# Binding an Acidic Site on Inorganic Diphosphatase

How does a small helical protein grip a surface where carboxylates crowd together beside aromatic rings? Charged groups give up favorable contacts with water when buried, so a binder must repay that cost while also fitting the rings. The target here is inorganic diphosphatase, and the binder has 64 residues. Every structure and verdict that follows is computed, and none is measured.

Target: MLRTWIGQSVKVVIDRPLGSQHTQHGFTYPVNYGYVPGVPAPDGEDLDAYVLGIDYPLHEFVGVCIAVIHRLDDKDDKLVLAKEGQNFTDEEILTLTAFQEQWFTPVLLRNSSTISAKSVKE

Starting binder: GREAEKRRALRANLRMIATWRVSPAMRARLEALARRLVAKGFSEESIEYPLYELDHKWQRKHLQ

Computed backbone of the complex, before any changes:
Amino acid sequence: MLRTWIGQSVKVVIDRPLGSQHTQHGFTYPVNYGYVPGVPAPDGEDLDAYVLGIDYPLHEFVGVCIAVIHRLDDKDDKLVLAKEGQNFTDEEILTLTAFQEQWFTPVLLRNSSTISAKSVKE
Amino acid sequence: GREAEKRRALRANLRMIATWRVSPAMRARLEALARRLVAKGFSEESIEYPLYELDHKWQRKHLQ
Repeated sequence: MLRTWIGQSVKVVIDRPLGSQHTQHGFTYPVNYGYVPGVPAPDGEDLDAYVLGIDYPLHEFVGVCIAVIHRLDDKDDKLVLAKEGQNFTDEEILTLTAFQEQWFTPVLLRNSSTISAKSVKE
Repeated sequence: GREAEKRRALRANLRMIATWRVSPAMRARLEALARRLVAKGFSEESIEYPLYELDHKWQRKHLQ
């Protein structure tokens, strides 16, 4: 279902700009992070998105969805966006999003044949 | 010990969640997440971040 986002151009609002501090924990967001207004994730809330490859803070972004992060142990799926033509490996994506995915069991969905809901394996 | 630490961490996070203004369904989800993360062995302080982020996601859509 959310796999159909891969390859599409998506506009997101950034409510956690790169470099911003989490008020309760004081850590700094290492990527721009936000959401697609009015588009529900499986949990019924707005669909969240990571923006990779931009090294300055954003307030909004239009980019290409290059992957979906599906959490095996949670209802919350997230889009991964980048500039058109920009490529990231599965390992790079998982590393860049680990700051927030480390508490969960994420599986990366791509349009490549090497990605599945169970494992990154053919 | 370790089990006593887990019970304390869970109690503290459940108390924190109880102060948040969320729907009954979201409260149940927050509580289930807290229980799951404690069971996985995450520290009390570490667990707070994903709980706050889920609360933020809900507040952003449902309250002003």

Each candidate is made from the best design so far, the incumbent, and compared with it.

## 1. Positions 48 and 49

What follows from E to M at position 48 and Y to P at position 49?

Prediction: The candidate ranks lower. Binder Y49 lies against target H22, H25, F27 and W103 and hydrogen-bonds to Y29 and Q100. Proline keeps only W103 and may strain the helix. M48 settles against target H25, which glutamate merely grazes, apparently without compensating.

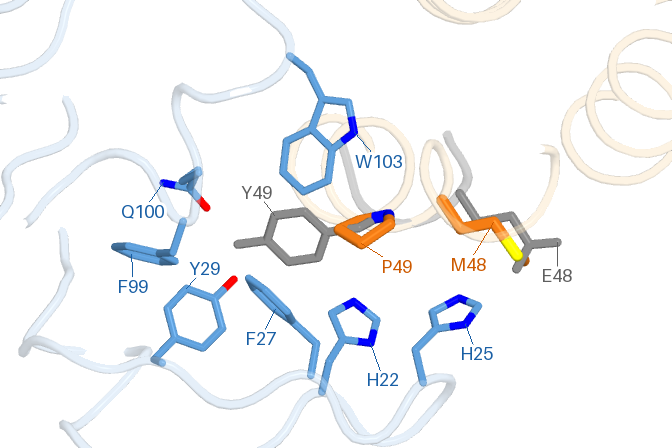
Y to P at 49 and E to M at 48 near target H25, F27 and W103, with old side chains gray, new ones orange and target residues blue. In every panel, a dashed line is a polar contact in that particular model; the text goes by what most predictions agree on, which may be fewer bonds.

## 2. Positions 29, 48 and 53

How do R to P at position 29, E to K at 48 and E to S at 53 fare?

Prediction: Binding is expected to be far weaker, and no reliable complex emerges. In the incumbent, R29 forms salt bridges with target D43 and D74, while E53 pairs with target R16 and hydrogen-bonds to H22 and Y29. Neither replacement carries a charge, so both are suspects.

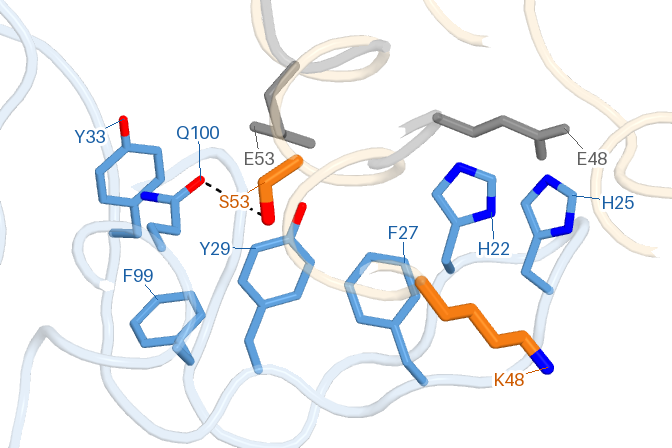
E to S at 53 and E to K at 48 near target H22, H25 and Y29.

## 3. Positions 29 and 40

What about R to E at position 29 with K to P at 40?

Prediction: The candidate ranks far lower, without a trustworthy placement. Glutamate would face target D43 and D74 with their own charge. Proline removes the salt bridge to target D73 and may distort the binder's second helix.

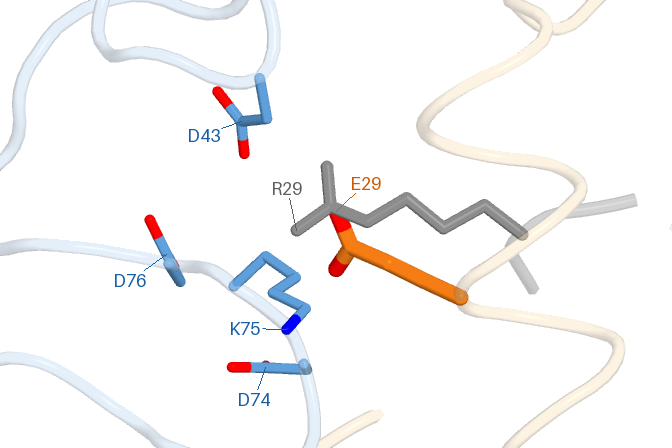
R to E at 29 near target D43, D74 and D76.

## 4. Positions 42, 46 and 60

Suppose we make F to L at position 42, S to L at 46 and R to K at 60?

Prediction: Binding is far less likely by the model, which cannot place the binder reliably. Binder F42 rests on target W103, S46 hydrogen-bonds to it, and R60 bridges target D15 and D48. Both patches change, so blame cannot be assigned.

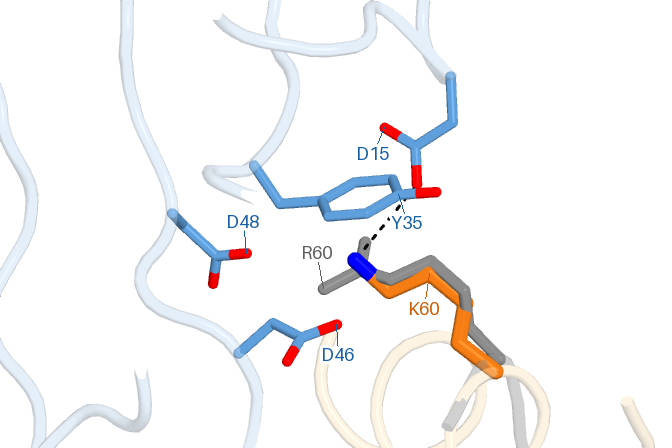
R to K at 60 near target D15, Y35 and D48.

## 5. Positions 52 and 62

Where do Y to R at position 52 and H to I at 62 lead?

Prediction: Predicted binding is weaker. Arginine keeps tyrosine's contacts with target H22 and Q24, but isoleucine cannot make histidine's hydrogen bond to target E45. Binder K61 also stops packing there, and these losses may outweigh a new salt bridge from binder R60 to target D46.

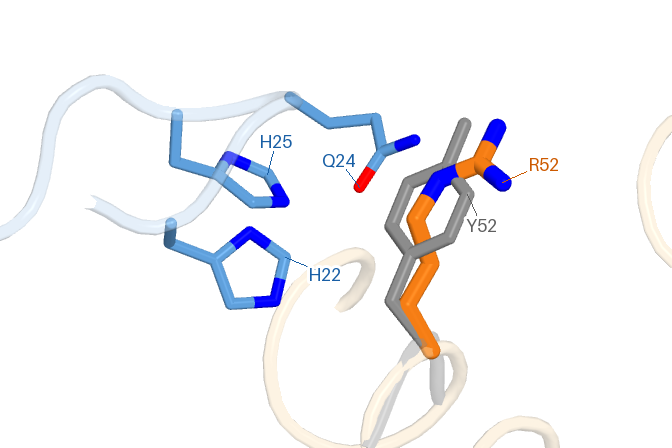
Y to R at 52 near target H22, Q24 and H25.

## 6. Positions 29 and 42

What happens with R to I at position 29 and F to G at 42?

Prediction: The predicted effect is strongly negative, and the binder's position is uncertain. Isoleucine offers target D43 and D74 no countercharge, while glycine has no side chain to cover target W103.

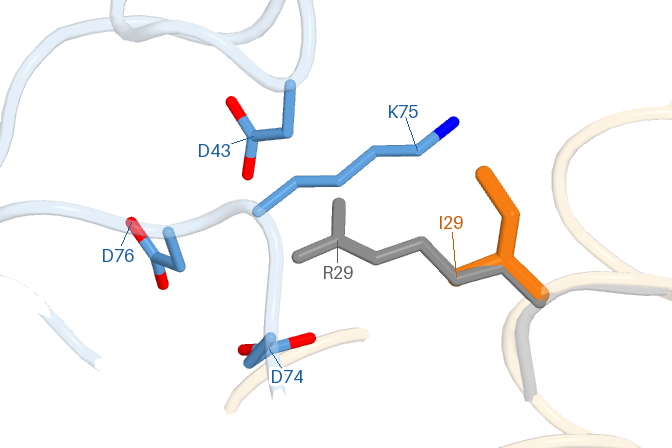
R to I at 29, overlaid on the earlier design's pose, near target D43 and D74.

## 7. Positions 48 and 60

And E to Q at position 48 with R to Y at 60?

Prediction: This candidate ranks far lower and yields no dependable structure. Binder E48 hardly meets the target, so the likelier cause is neutral tyrosine replacing the arginine between target D15 and D48.

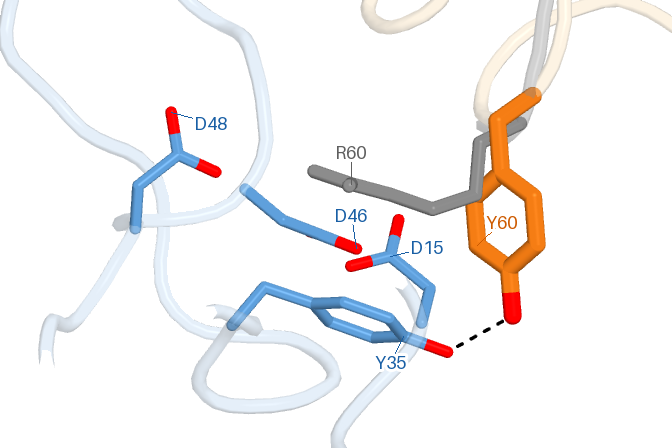
R to Y at 60 near target D15, Y35 and D48.

## 8. Positions 37 and 60

What comes of L to A at position 37 and R to K at 60?

Prediction: The design is predicted to bind far worse, with no credible arrangement. Alanine probably falls short of target W103, which leucine touches. Lysine retains the charge but lacks arginine's broad, forked tip for spanning carboxylates. Either could matter.

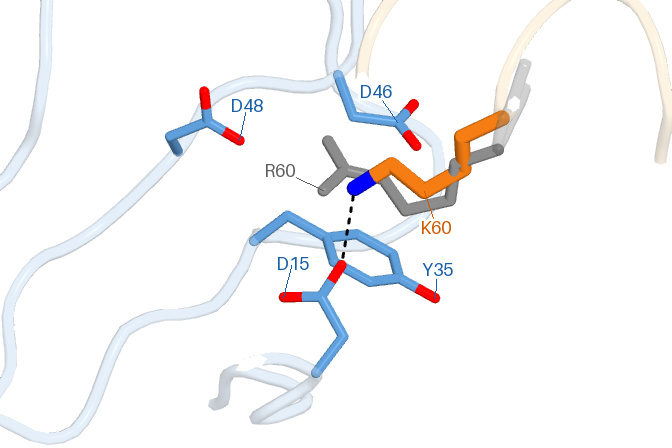
R to K at 60 beside target D15, D46 and D48.

## 9. Positions 57 and 60

How does the site respond to K to H at position 57 and R to W at 60?

Prediction: Modelled binding is far weaker, and no convincing complex forms. Binder K57 reaches target D43, D48 and D76. Histidine is shorter and mostly neutral, and tryptophan is uncharged, so the acidic cluster presumably loses its main partners.

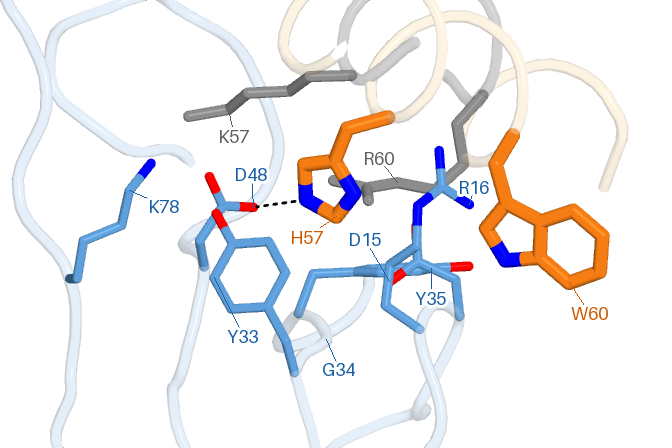
K to H at 57 and R to W at 60 near target D15, D48 and K78.

## 10. Positions 42 and 60

What do F to L at position 42 and R to N at 60 do?

Prediction: The ranking falls sharply, and the binding geometry is unresolved. Leucine removes a ring from beside target W103. Asparagine is polar, but lacks arginine's charge and reach toward target D15 and D48.

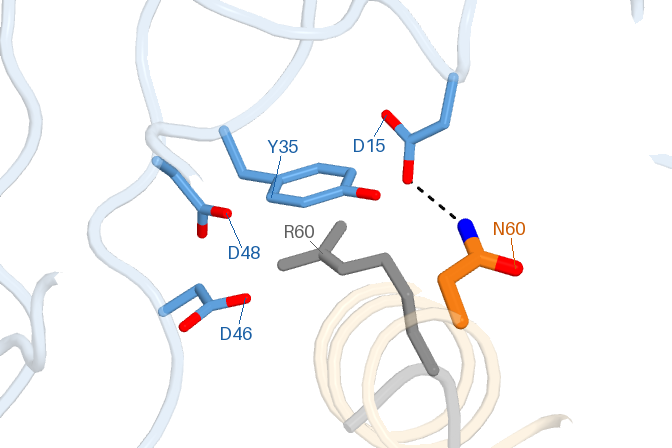
R to N at 60 near target D15, Y35 and D48.

## 11. Positions 29 and 57

What if we pair R to N at position 29 with K to H at 57?

Prediction: The model finds binding far less likely and settles on no firm placement. Both original side chains form salt bridges with target D43 and other aspartates, so hydrogen-bonding ability alone appears insufficient.

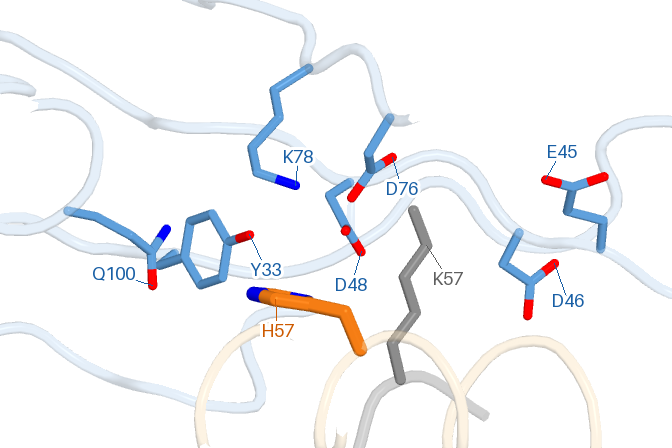
K to H at 57 near target D46, D48 and D76.

## 12. Positions 49 and 56

How do Y to H at position 49 and H to Y at 56 compare?

Prediction: The candidate ranks higher and becomes the incumbent, carrying both substitutions forward. H49 touches less than tyrosine but keeps target F27, W103 and the hydrogen bond to Q100. Y56 preserves the hydrogen bond to target D15 and now packs against it as well as R16. Binder E53 also gains contacts with target Y29 and Q100, so the benefit may be partly indirect.

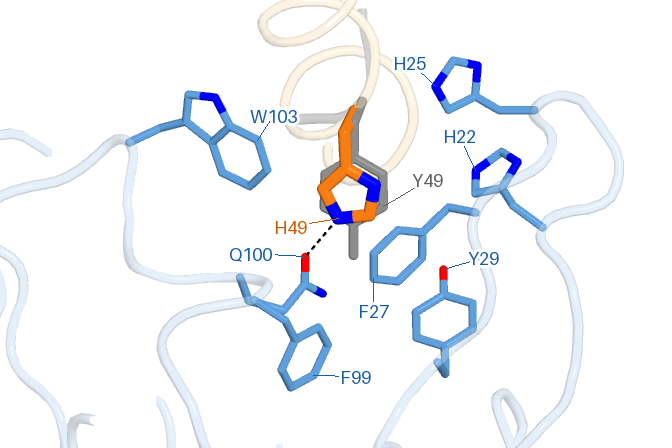
Y to H at 49 near target F27, Q100 and W103.

## 13. Positions 37 and 40

What follows from L to F at position 37 and K to I at 40?

Prediction: The predicted effect is strongly negative. F37 adds target F104 to its W103 contact, but binder L33 loses F104 and binder S46 loses its hydrogen bond to W103. Isoleucine also gives up the salt bridge to target D73. Added hydrophobic bulk seems a poor exchange for these interactions.

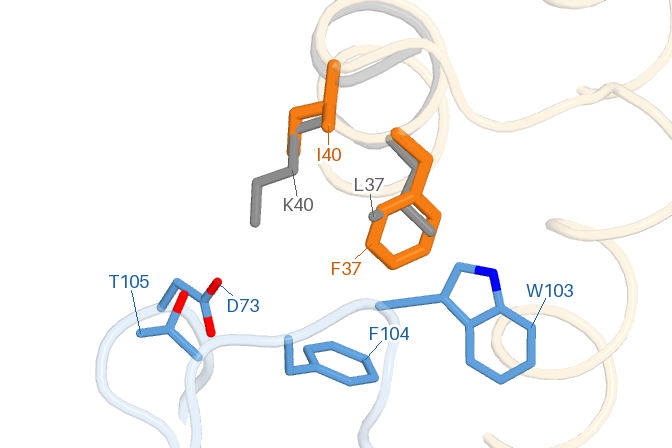
L to F at 37 and K to I at 40 near target D73, W103 and F104.

## 14. Positions 49, 57 and 59

What about H to R at position 49, K to R at 57 and Q to R at 59?

Prediction: Predicted binding is stronger, and all three enter the incumbent. R49 keeps histidine's partners, adding target H25 and a hydrogen bond to the F99 backbone. R57 preserves lysine's salt bridges, while position 59 has no lasting contact before or after. Extra positive charge may suit this acidic site, though no substitution is isolated.

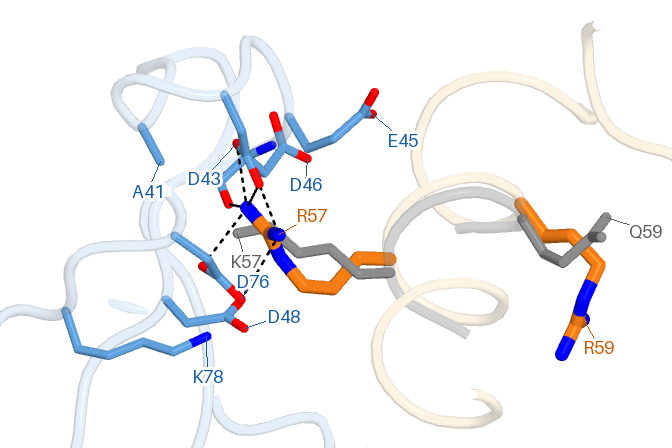
K to R at 57 and Q to R at 59 with target D43, D48 and D76.

## 15. Positions 26 and 56

Where do M to F at position 26 and Y to F at 56 take us?

Prediction: The candidate ranks far lower. F56 still lies against target D15 and R16 but lacks the hydroxyl that bonds to D15. F26 loses methionine's contact with target E45, and the hydrogen bonds from binder K40 and S46 to target W103 vanish. The hydroxyl is thus only one possible cause.

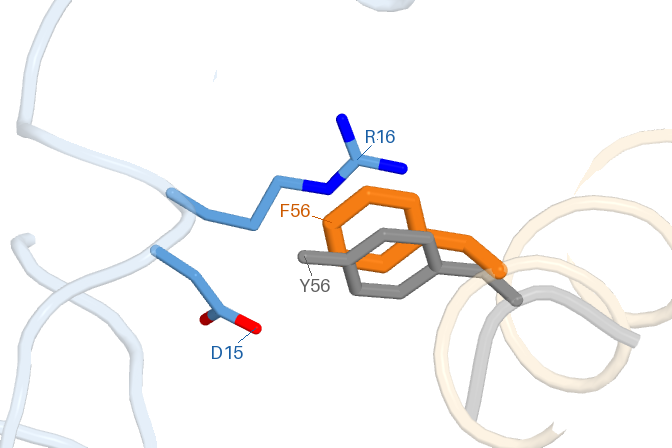
Y to F at 56 beside target D15 and R16.

## 16. Positions 36 and 62

How do R to A at position 36 and H to Y at 62 fare?

Prediction: Binding is expected to be far weaker, with no reliable docked structure. Alanine cannot supply arginine's hydrogen bond to the target D73 backbone, and bulkier tyrosine may disturb the bond histidine makes to target E45.

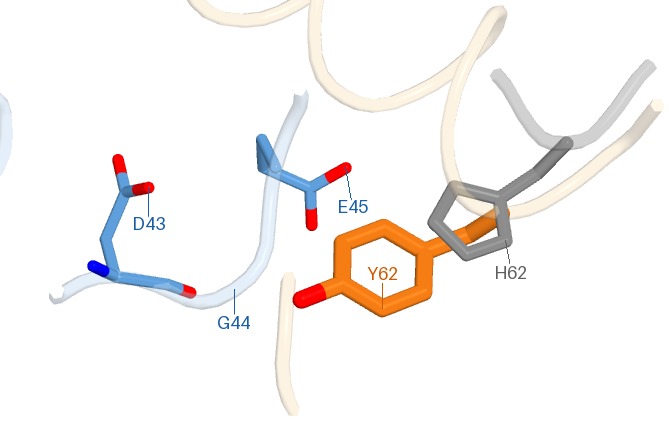
H to Y at 62, overlaid on the earlier design's pose, near target D43, G44 and E45.

## 17. Positions 50 and 55

What happens with P to A at position 50 and D to Q at 55?

Prediction: The design is predicted to bind better, and both substitutions stay. A50 keeps target W103 but loses F104, and position 55 makes no steady contact either way. Nearby contacts shift, with binder F42 gaining target Q102 and binder Y56 gaining target H22. The contacts do not clearly explain the gain, which may reflect a more regular helix or one less negative charge.

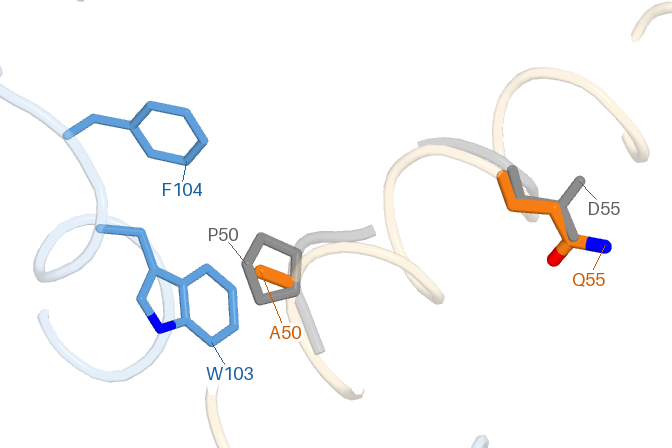
P to A at 50 and D to Q at 55 with target W103 and F104.

## What the target wants

Candidate 17 is the best overall. It ranks far above the start, has a confidently predicted interface, and carries R49, A50, Q55, Y56, R57 and R59.

Final binder: GREAEKRRALRANLRMIATWRVSPAMRARLEALARRLVAKGFSEESIERALYELQYRWRRKHLQ

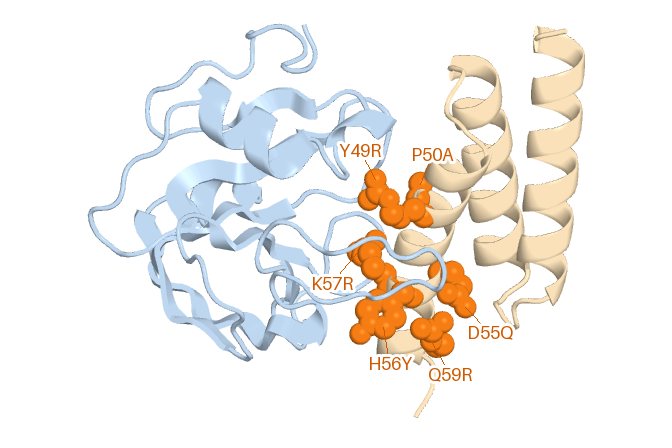
The final complex, with the target pale blue, the binder pale orange and side chains that differ from the start as orange spheres.

Because substitutions always come in groups, preferences at single positions remain inferences. The predictions favor long, positive binder side chains against the target's aspartates: R29 at D43 and D74, K40 at D73, R57 at D43, D48 and D76, and R60 at D15, D46 and D48.

Around target W103 they favor hydrophobic L37 and F42, small S46 and A50, and a residue at 49, such as arginine, that both packs and hydrogen-bonds. Binder E53 complements target R16, while binder Y56 and H62 offer hydrogen bonds to target D15 and E45.

They disfavor neutralizing or reversing the basic residues, putting proline into the contact helices, stripping side chains from around target W103, and trading polar partners for hydrophobic bulk.